# Refining a nanobody against a helix-turn-helix protein

The target is a small helix-turn-helix protein. Its binding site combines hydrophobic helical surface with polar side chains and neighbouring loops. The binder is a 125-residue nanobody, numbered sequentially rather than by an antibody scheme.

Target: MGKFPERLRKLREERKMKRYILSQVCGLHSDAIRRYERGESEPDLASIIAIANFFEVSLDYLVGRADYR

Starting nanobody: EVQLVESGGGLVQPGGSLRLSCAASGFTNPNVVMAWFRQAPGKEREGVSGIITSDGSTYYADSVKGRFTISSDNAKNTVYLQMNSLRPEDTAVYYCARGPPFGGIRLPEEYYAYWGKGTLVTVSS

Predicted structure:
Amino acid sequence: MGKFPERLRKLREERKMKRYILSQVCGLHSDAIRRYERGESEPDLASIIAIANFFEVSLDYLVGRADYR
Amino acid sequence: EVQLVESGGGLVQPGGSLRLSCAASGFTNPNVVMAWFRQAPGKEREGVSGIITSDGSTYYADSVKGRFTISSDNAKNTVYLQMNSLRPEDTAVYYCARGPPFGGIRLPEEYYAYWGKGTLVTVSS
């Protein structure tokens, strides 16, 4: 997933959100964001879309294909 | 760039009216909750009103029901709070917030992804 863990952490920290809160608002297991940020697992398509929709950023930004959000 | 910008705050006498605006720019999701929160000096921030932009469902705090009206102009990406019959206890910084409509409209403030900088409303004789 390239830059995804780094960009996820940046987006979350900019909004001062706890990891488990972000998991909840995205409809994920409470530990999911922690595992994604640590590179211990990768989100499926539905999960990464939910994260992009929550932050209202492009998928390309989130996965590191673009530098513009 | 995503941005929420409040405007319309000011000084008003008790019994007066103000209309707050929250202009949203750079956002693309048509199905969100837009909400107003307020924080009076020395108090915790509290929810005032909210609206689901896709269906127009609204919420009001008991303290403002019948006096405040929230509305949305989706073509302008702007939410309004019409505040009538203003009282000194309505004095606060008013914040616009934007978040997903998970399970309802009245969400805890930590669930909102985006916040404006706030606009000050002072109600004083």

Every complex here is a computed model, and every binding outcome is a prediction drawn from such models, not a measurement.

Initially, the binder's CDR1 loop lies against target Glu56, while CDR3 spans target Arg15, Ile21, Gln24, Val25 and Phe54 through Glu56. Each mutant is built from, and compared with, the best design so far, called the working design. All changes are in the binder.

## Mutant 1: R98F and Y114L

In CDR3, Arg98 forms a salt bridge with target Glu56. Tyr114 rests against target Arg15 and hydrogen-bonds to it and to the Phe55 backbone.

Predicted affinity is lower, so the starting sequence remains the working design. The mutant has no reliable pose, but neither phenylalanine nor leucine can supply those polar side-chain interactions, which may explain the loss.

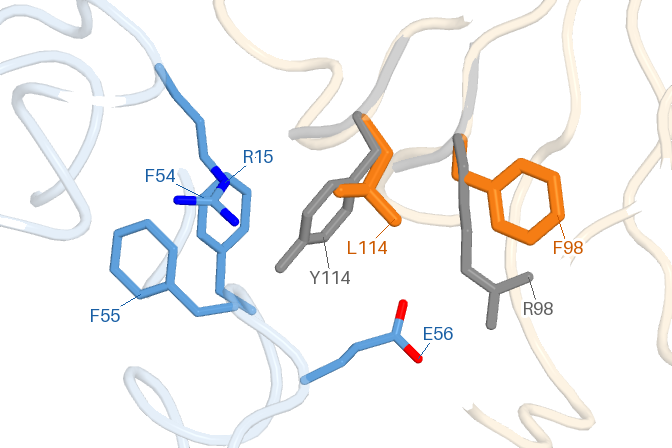
R98F and Y114L, laid onto the earlier pose, with old side chains gray, new ones orange, and target Arg15, Phe54, Phe55 and Glu56 blue. Dashes in these pictures mark polar contacts in a single prediction; a bond that most other predictions lack is treated as absent in the text.

## Mutant 2: R98Y and E110Y

Tyrosine replaces both Arg98, the partner of target Glu56, and CDR3's Glu110, which only grazes target Met17 and Ile21.

These changes are expected to hurt and are dropped. The model cannot place the binder with confidence. Losing the positive charge opposite Glu56 is a plausible cause, though the extra bulk at 110 could contribute.

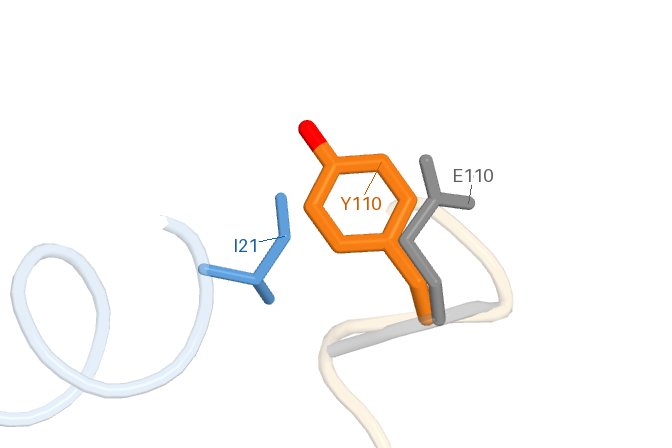
E110Y near target Ile21, laid onto the earlier pose.

## Mutant 3: F27K and V32Q

Both positions are in CDR1. Phe27 lies against target Glu56, which Val32 just brushes.

Predicted affinity is about the same, and the working design stays. Lys27 hardly reaches Glu56, while Gln32 and framework Val2 now press against it. Binder Glu1 gains a salt bridge to target Arg69 but approaches the like-charged Glu14. Gains and losses may cancel, and a lysine near an acid evidently need not pair with it.

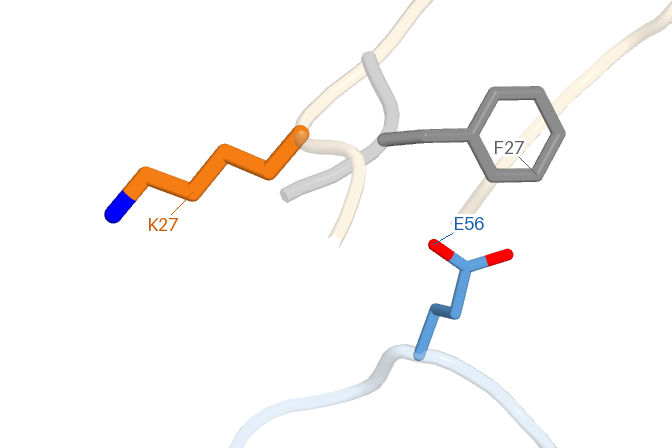
F27K beside target Glu56.

## Mutant 4: E110Y and Y111K

Glu110 has only glancing contact with target Met17 and Ile21. Its neighbour Tyr111 covers target Ile21 and Val25 and hydrogen-bonds to Gln24.

The modelled interaction gets weaker, and the mutant is set aside. No dependable pose emerges. A charged lysine probably suits this hydrophobic patch poorly, but E110Y has now appeared in two losing mutants and could share the blame.

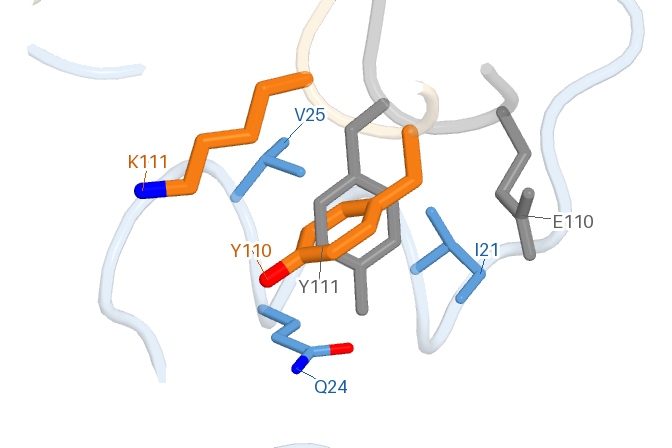
Y111K and E110Y with target Ile21, Gln24 and Val25.

## Mutant 5: N29Y and Y114R

Asn29 in CDR1 touches target Glu56 and makes a backbone hydrogen bond to it. Tyr114 links target Arg15 and the Phe55 backbone.

Predicted affinity falls, so neither change is kept. The binder's placement is uncertain. Arg114 would bring positive charge close to target Arg15, suggesting repulsion, although the effect of Tyr29 cannot be separated out.

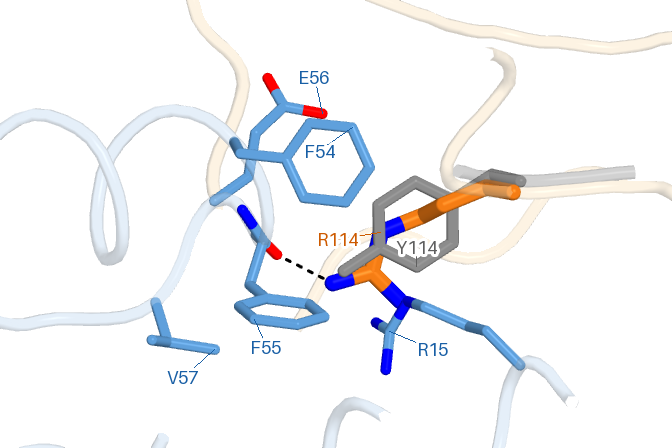
Y114R among target Arg15, Phe54, Phe55, Glu56 and Val57.

## Mutant 6: N29R and F102I

Asn29 is held against target Glu56 through its backbone, and Phe102 in CDR3 sits on target Val25.

The modelled interaction gets much stronger, and this becomes the working design. Arg29 lies along target Asn53 and Glu56, while Ile102 has no consistent contact. Binder Glu110 settles onto Ile21 and Val25, Tyr114 reaches Glu56, and Tyr111 leaves Ile21. Arginine's reach and charge may suit the acidic loop, or shedding the ring at 102 may let CDR3 reseat.

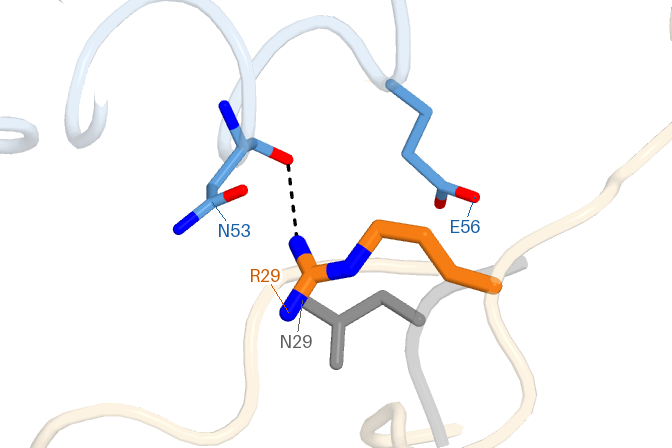
N29R with target Asn53 and Glu56.

## Mutant 7: F27T and P108S

Phe27 leans on target Glu56, whereas Pro108 in CDR3 makes no lasting target contact.

The pair is expected to help and is carried forward. Thr27 hydrogen-bonds to Glu56, and a hydroxyl is plausibly a better partner for a carboxylate than a phenyl ring is. Ser108 also stays clear of the target, though it could contribute by altering the loop's flexibility.

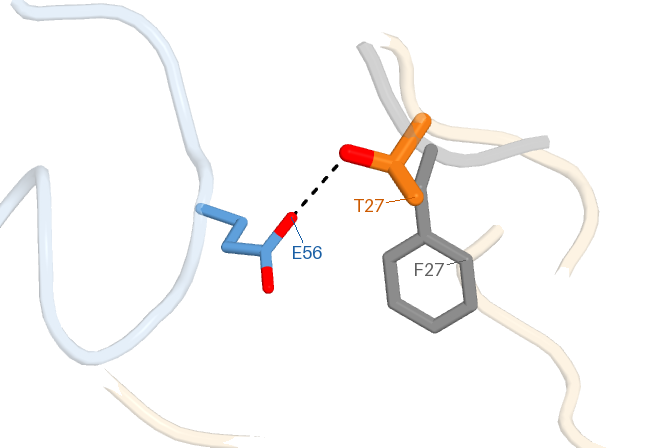
F27T next to target Glu56.

## Mutant 8: T27N and G103L

Thr27 supplies its hydrogen bond to target Glu56. Gly103 in CDR3 has no regular contact with the target.

Predicted affinity is much lower, and the working design stands. Without a trustworthy pose, explanations are tentative. Asparagine may miss threonine's bonding geometry, and leucine may block a backbone shape that glycine allows.

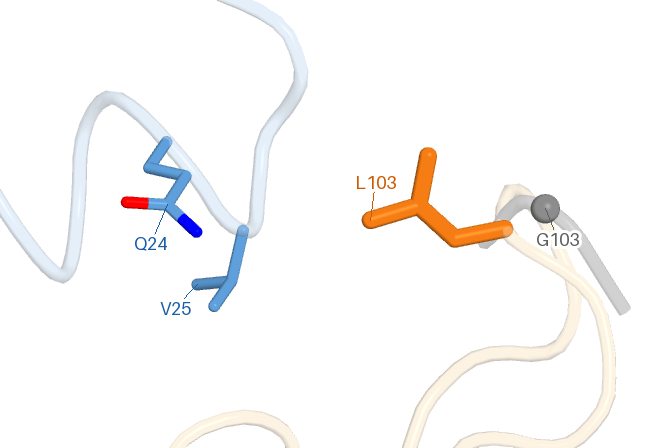
G103L near target Gln24 and Val25, laid onto the earlier pose.

## Mutant 9: V32I and Y114F

Val32 skims target Glu56. Tyr114 now nestles against target Arg15, Phe55 and Glu56, still hydrogen-bonding to Arg15 and the Phe55 backbone.

The modelled interaction weakens, and both changes are discarded. Ile32 gains no real contact. Phe114 keeps the packing but loses the hydrogen bonds, and binder Arg29 loses a hydrogen bond to the backbone of target Ala52. These uncompensated polar losses may account for the result in this setting.

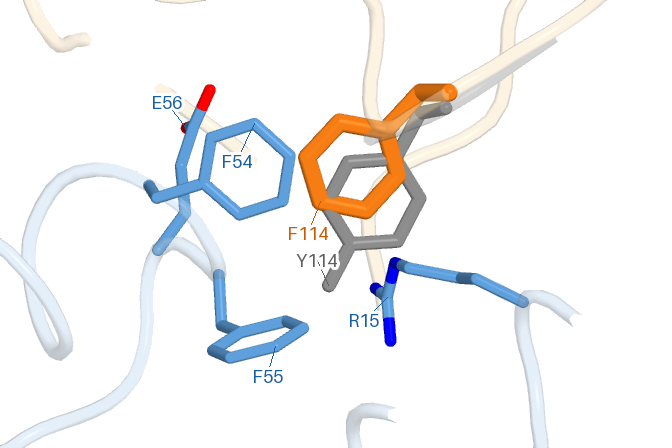
Y114F with target Arg15, Phe54, Phe55 and Glu56.

## Mutant 10: R98N and Y114L

Arg98 both touches target Glu56 and pairs with its charge. Tyr114 fits against target Arg15, Phe55 and Glu56.

This combination is expected to hurt greatly and is rejected. The model finds no convincing arrangement. As in mutant 1, the salt bridge and the aromatic ring go together, so either loss could be responsible.

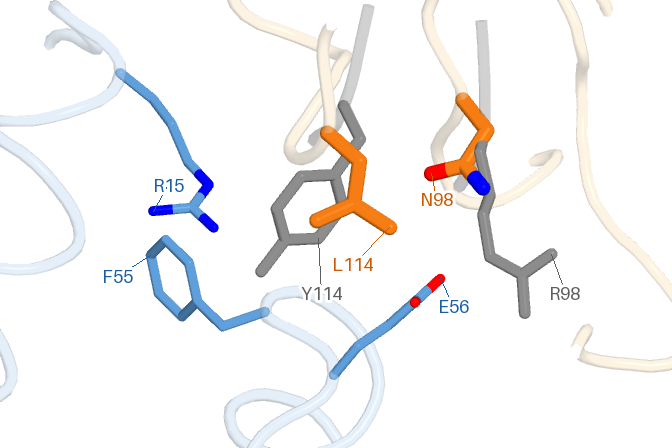
Y114L and R98N facing target Arg15, Phe55 and Glu56.

## Mutant 11: P100A and Y111I

In CDR3, Pro100 rests on target Phe54 and Tyr111 on target Val25.

Predicted affinity is higher, making this the new working design. Ala100 and Ile111 keep those same partners. Binder Ile102 extends onto target Cys26 and Gly27, while Glu110 leaves Val25. Arg29 packs against Asn53 but gives up hydrogen bonds to the Ala52 and Val57 backbones. Smaller nonpolar residues may let CDR3 fit the hydrophobic surface more closely.

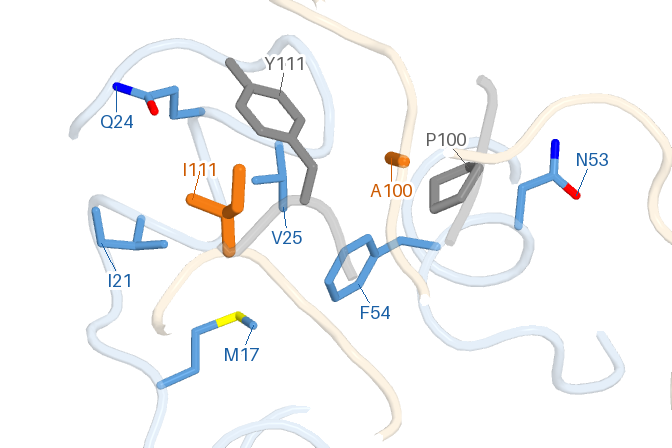
Y111I and P100A with target Met17, Ile21, Gln24, Val25, Asn53 and Phe54.

## Mutant 12: I102T and A113E

Ile102 now covers target Val25, Cys26 and Gly27. Ala113 in CDR3 sits against target Phe54, and its backbone hydrogen-bonds to Arg15.

The modelled interaction gets far weaker, so the working design is retained. The pose is unresolved. Threonine offers less hydrophobic surface, and glutamate would put a larger, charged group against Phe54, so both are plausible liabilities.

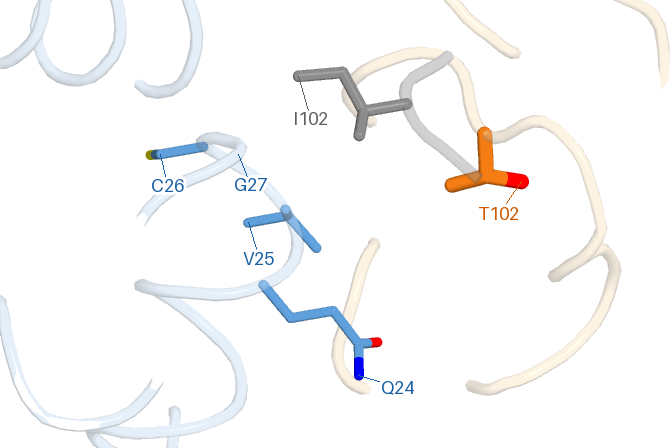
I102T by target Gln24, Val25, Cys26 and Gly27, laid onto the earlier pose.

## Mutant 13: T27N and R106G

Thr27 touches and hydrogen-bonds to target Glu56. Arg106 in CDR3 hydrogen-bonds to target Gln24.

Predicted affinity drops sharply, and neither change is adopted. Asn27 scarcely meets Glu56, Gly106 has no stable contact, and binder Ile102 slips off Gly27. A salt bridge from binder Glu1 to target Arg69 and a backbone hydrogen bond from Arg29 to Glu56 apparently cannot compensate. T27N has accompanied a large loss twice, which suggests, without proving, that threonine's geometry matters.

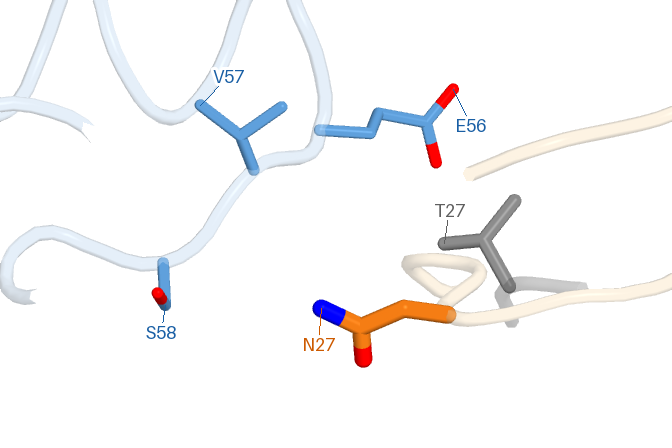
T27N beside target Glu56, Val57 and Ser58.

## Mutant 14: A100V and Y114F

Ala100 contacts target Phe54. Tyr114 lies against target Arg15 and Phe55 and hydrogen-bonds to both.

The changes are expected to help, and both enter the working design. Val100 reaches Val25 as well as Phe54, probably filling hydrophobic space that alanine leaves open. Phe114 packs against Phe55 and Glu56 without hydrogen bonds.

Y114F also appeared in the unfavourable mutant 9, so the hydroxyl seems dispensable here, but its removal is not necessarily beneficial. Val100 may outweigh a cost, or the remodelled CDR3 may suit phenylalanine better.

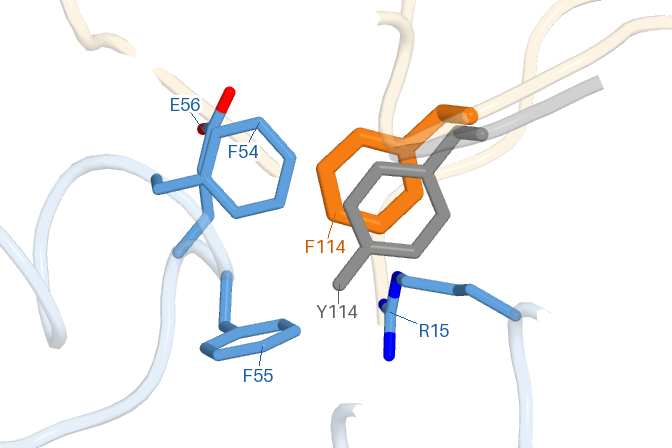
Y114F against target Arg15, Phe54, Phe55 and Glu56.

## Mutant 15: R106M and A113Q

Arg106 now only brushes target Gln24 and Val25. Ala113 retains its contact with target Phe54 and its backbone hydrogen bond to Arg15.

The modelled interaction becomes much weaker, and the mutant is not kept. No credible pose is available. Even an uncharged glutamine may be too large at 113, although Arg106 could matter more than its light contacts imply.

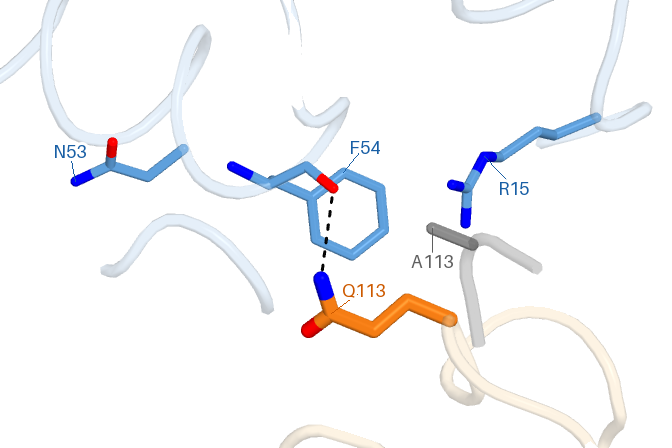
A113Q near target Arg15, Asn53 and Phe54.

## Mutant 16: I111Y and A113E

Ile111, which rests on target Val25, reverts to tyrosine. Ala113, positioned by target Arg15 and Phe54, becomes glutamate.

This pair is expected to hurt badly, leaving the working design unchanged. The binding geometry is again uncertain. Tyrosine was tolerated at 111 in earlier designs, so suspicion falls more on crowding at 113, though the ring may no longer fit the altered loop.

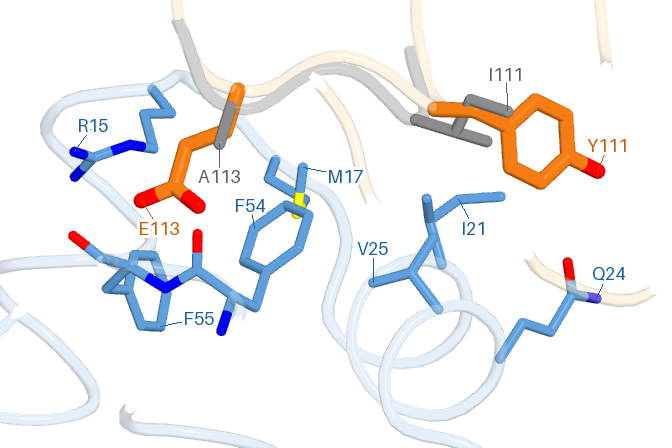
I111Y and A113E, laid onto the earlier pose, with target Arg15, Met17, Ile21, Gln24, Val25, Phe54 and Phe55.

## The resulting design

Mutant 14 is the best overall, with a confidently modelled interface and much higher predicted affinity than the start. It carries F27T, N29R, P100V, F102I, P108S, Y111I and Y114F.

Final nanobody: EVQLVESGGGLVQPGGSLRLSCAASGTTRPNVVMAWFRQAPGKEREGVSGIITSDGSTYYADSVKGRFTISSDNAKNTVYLQMNSLRPEDTAVYYCARGVPIGGIRLSEEIYAFWGKGTLVTVSS

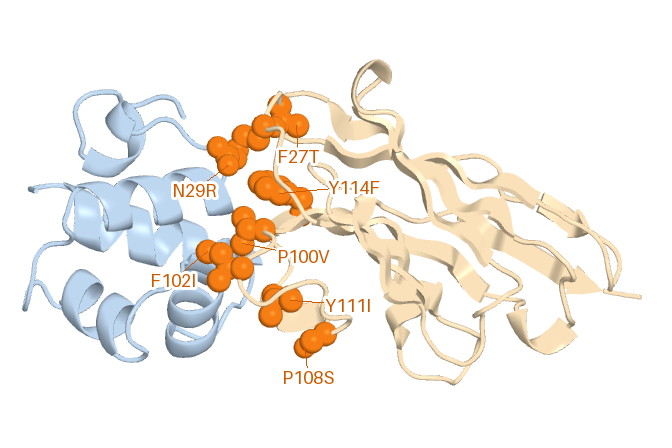
The whole final complex, with the target pale blue, the binder pale orange, and side chains that differ from the start as orange spheres.

## What this target wants

Because changes came in pairs, these preferences are inferences. Around target Glu56, the predictions favour a salt bridge from binder Arg98, a hydrogen bond from Thr27, and packing from Val2 and Arg29, which also hydrogen-bonds to target Asn53.

On the hydrophobic surface, they favour branched aliphatic residues: binder Val100 across target Val25 and Phe54, Ile102 along Val25 to Gly27, and Ile111 on Val25, with Glu110 against Ile21. Position 113 appears to need a small residue that fits against Phe54 while its backbone bonds to Arg15. Position 114 suits an aromatic ring beside Phe55.

The predictions argue against replacing binder Arg98, enlarging Ala113, or losing the ring at 114. More tentatively, they disfavour asparagine at 27, threonine at 102, tyrosine at 110, lysine at 111, and replacing Gly103 or Arg106.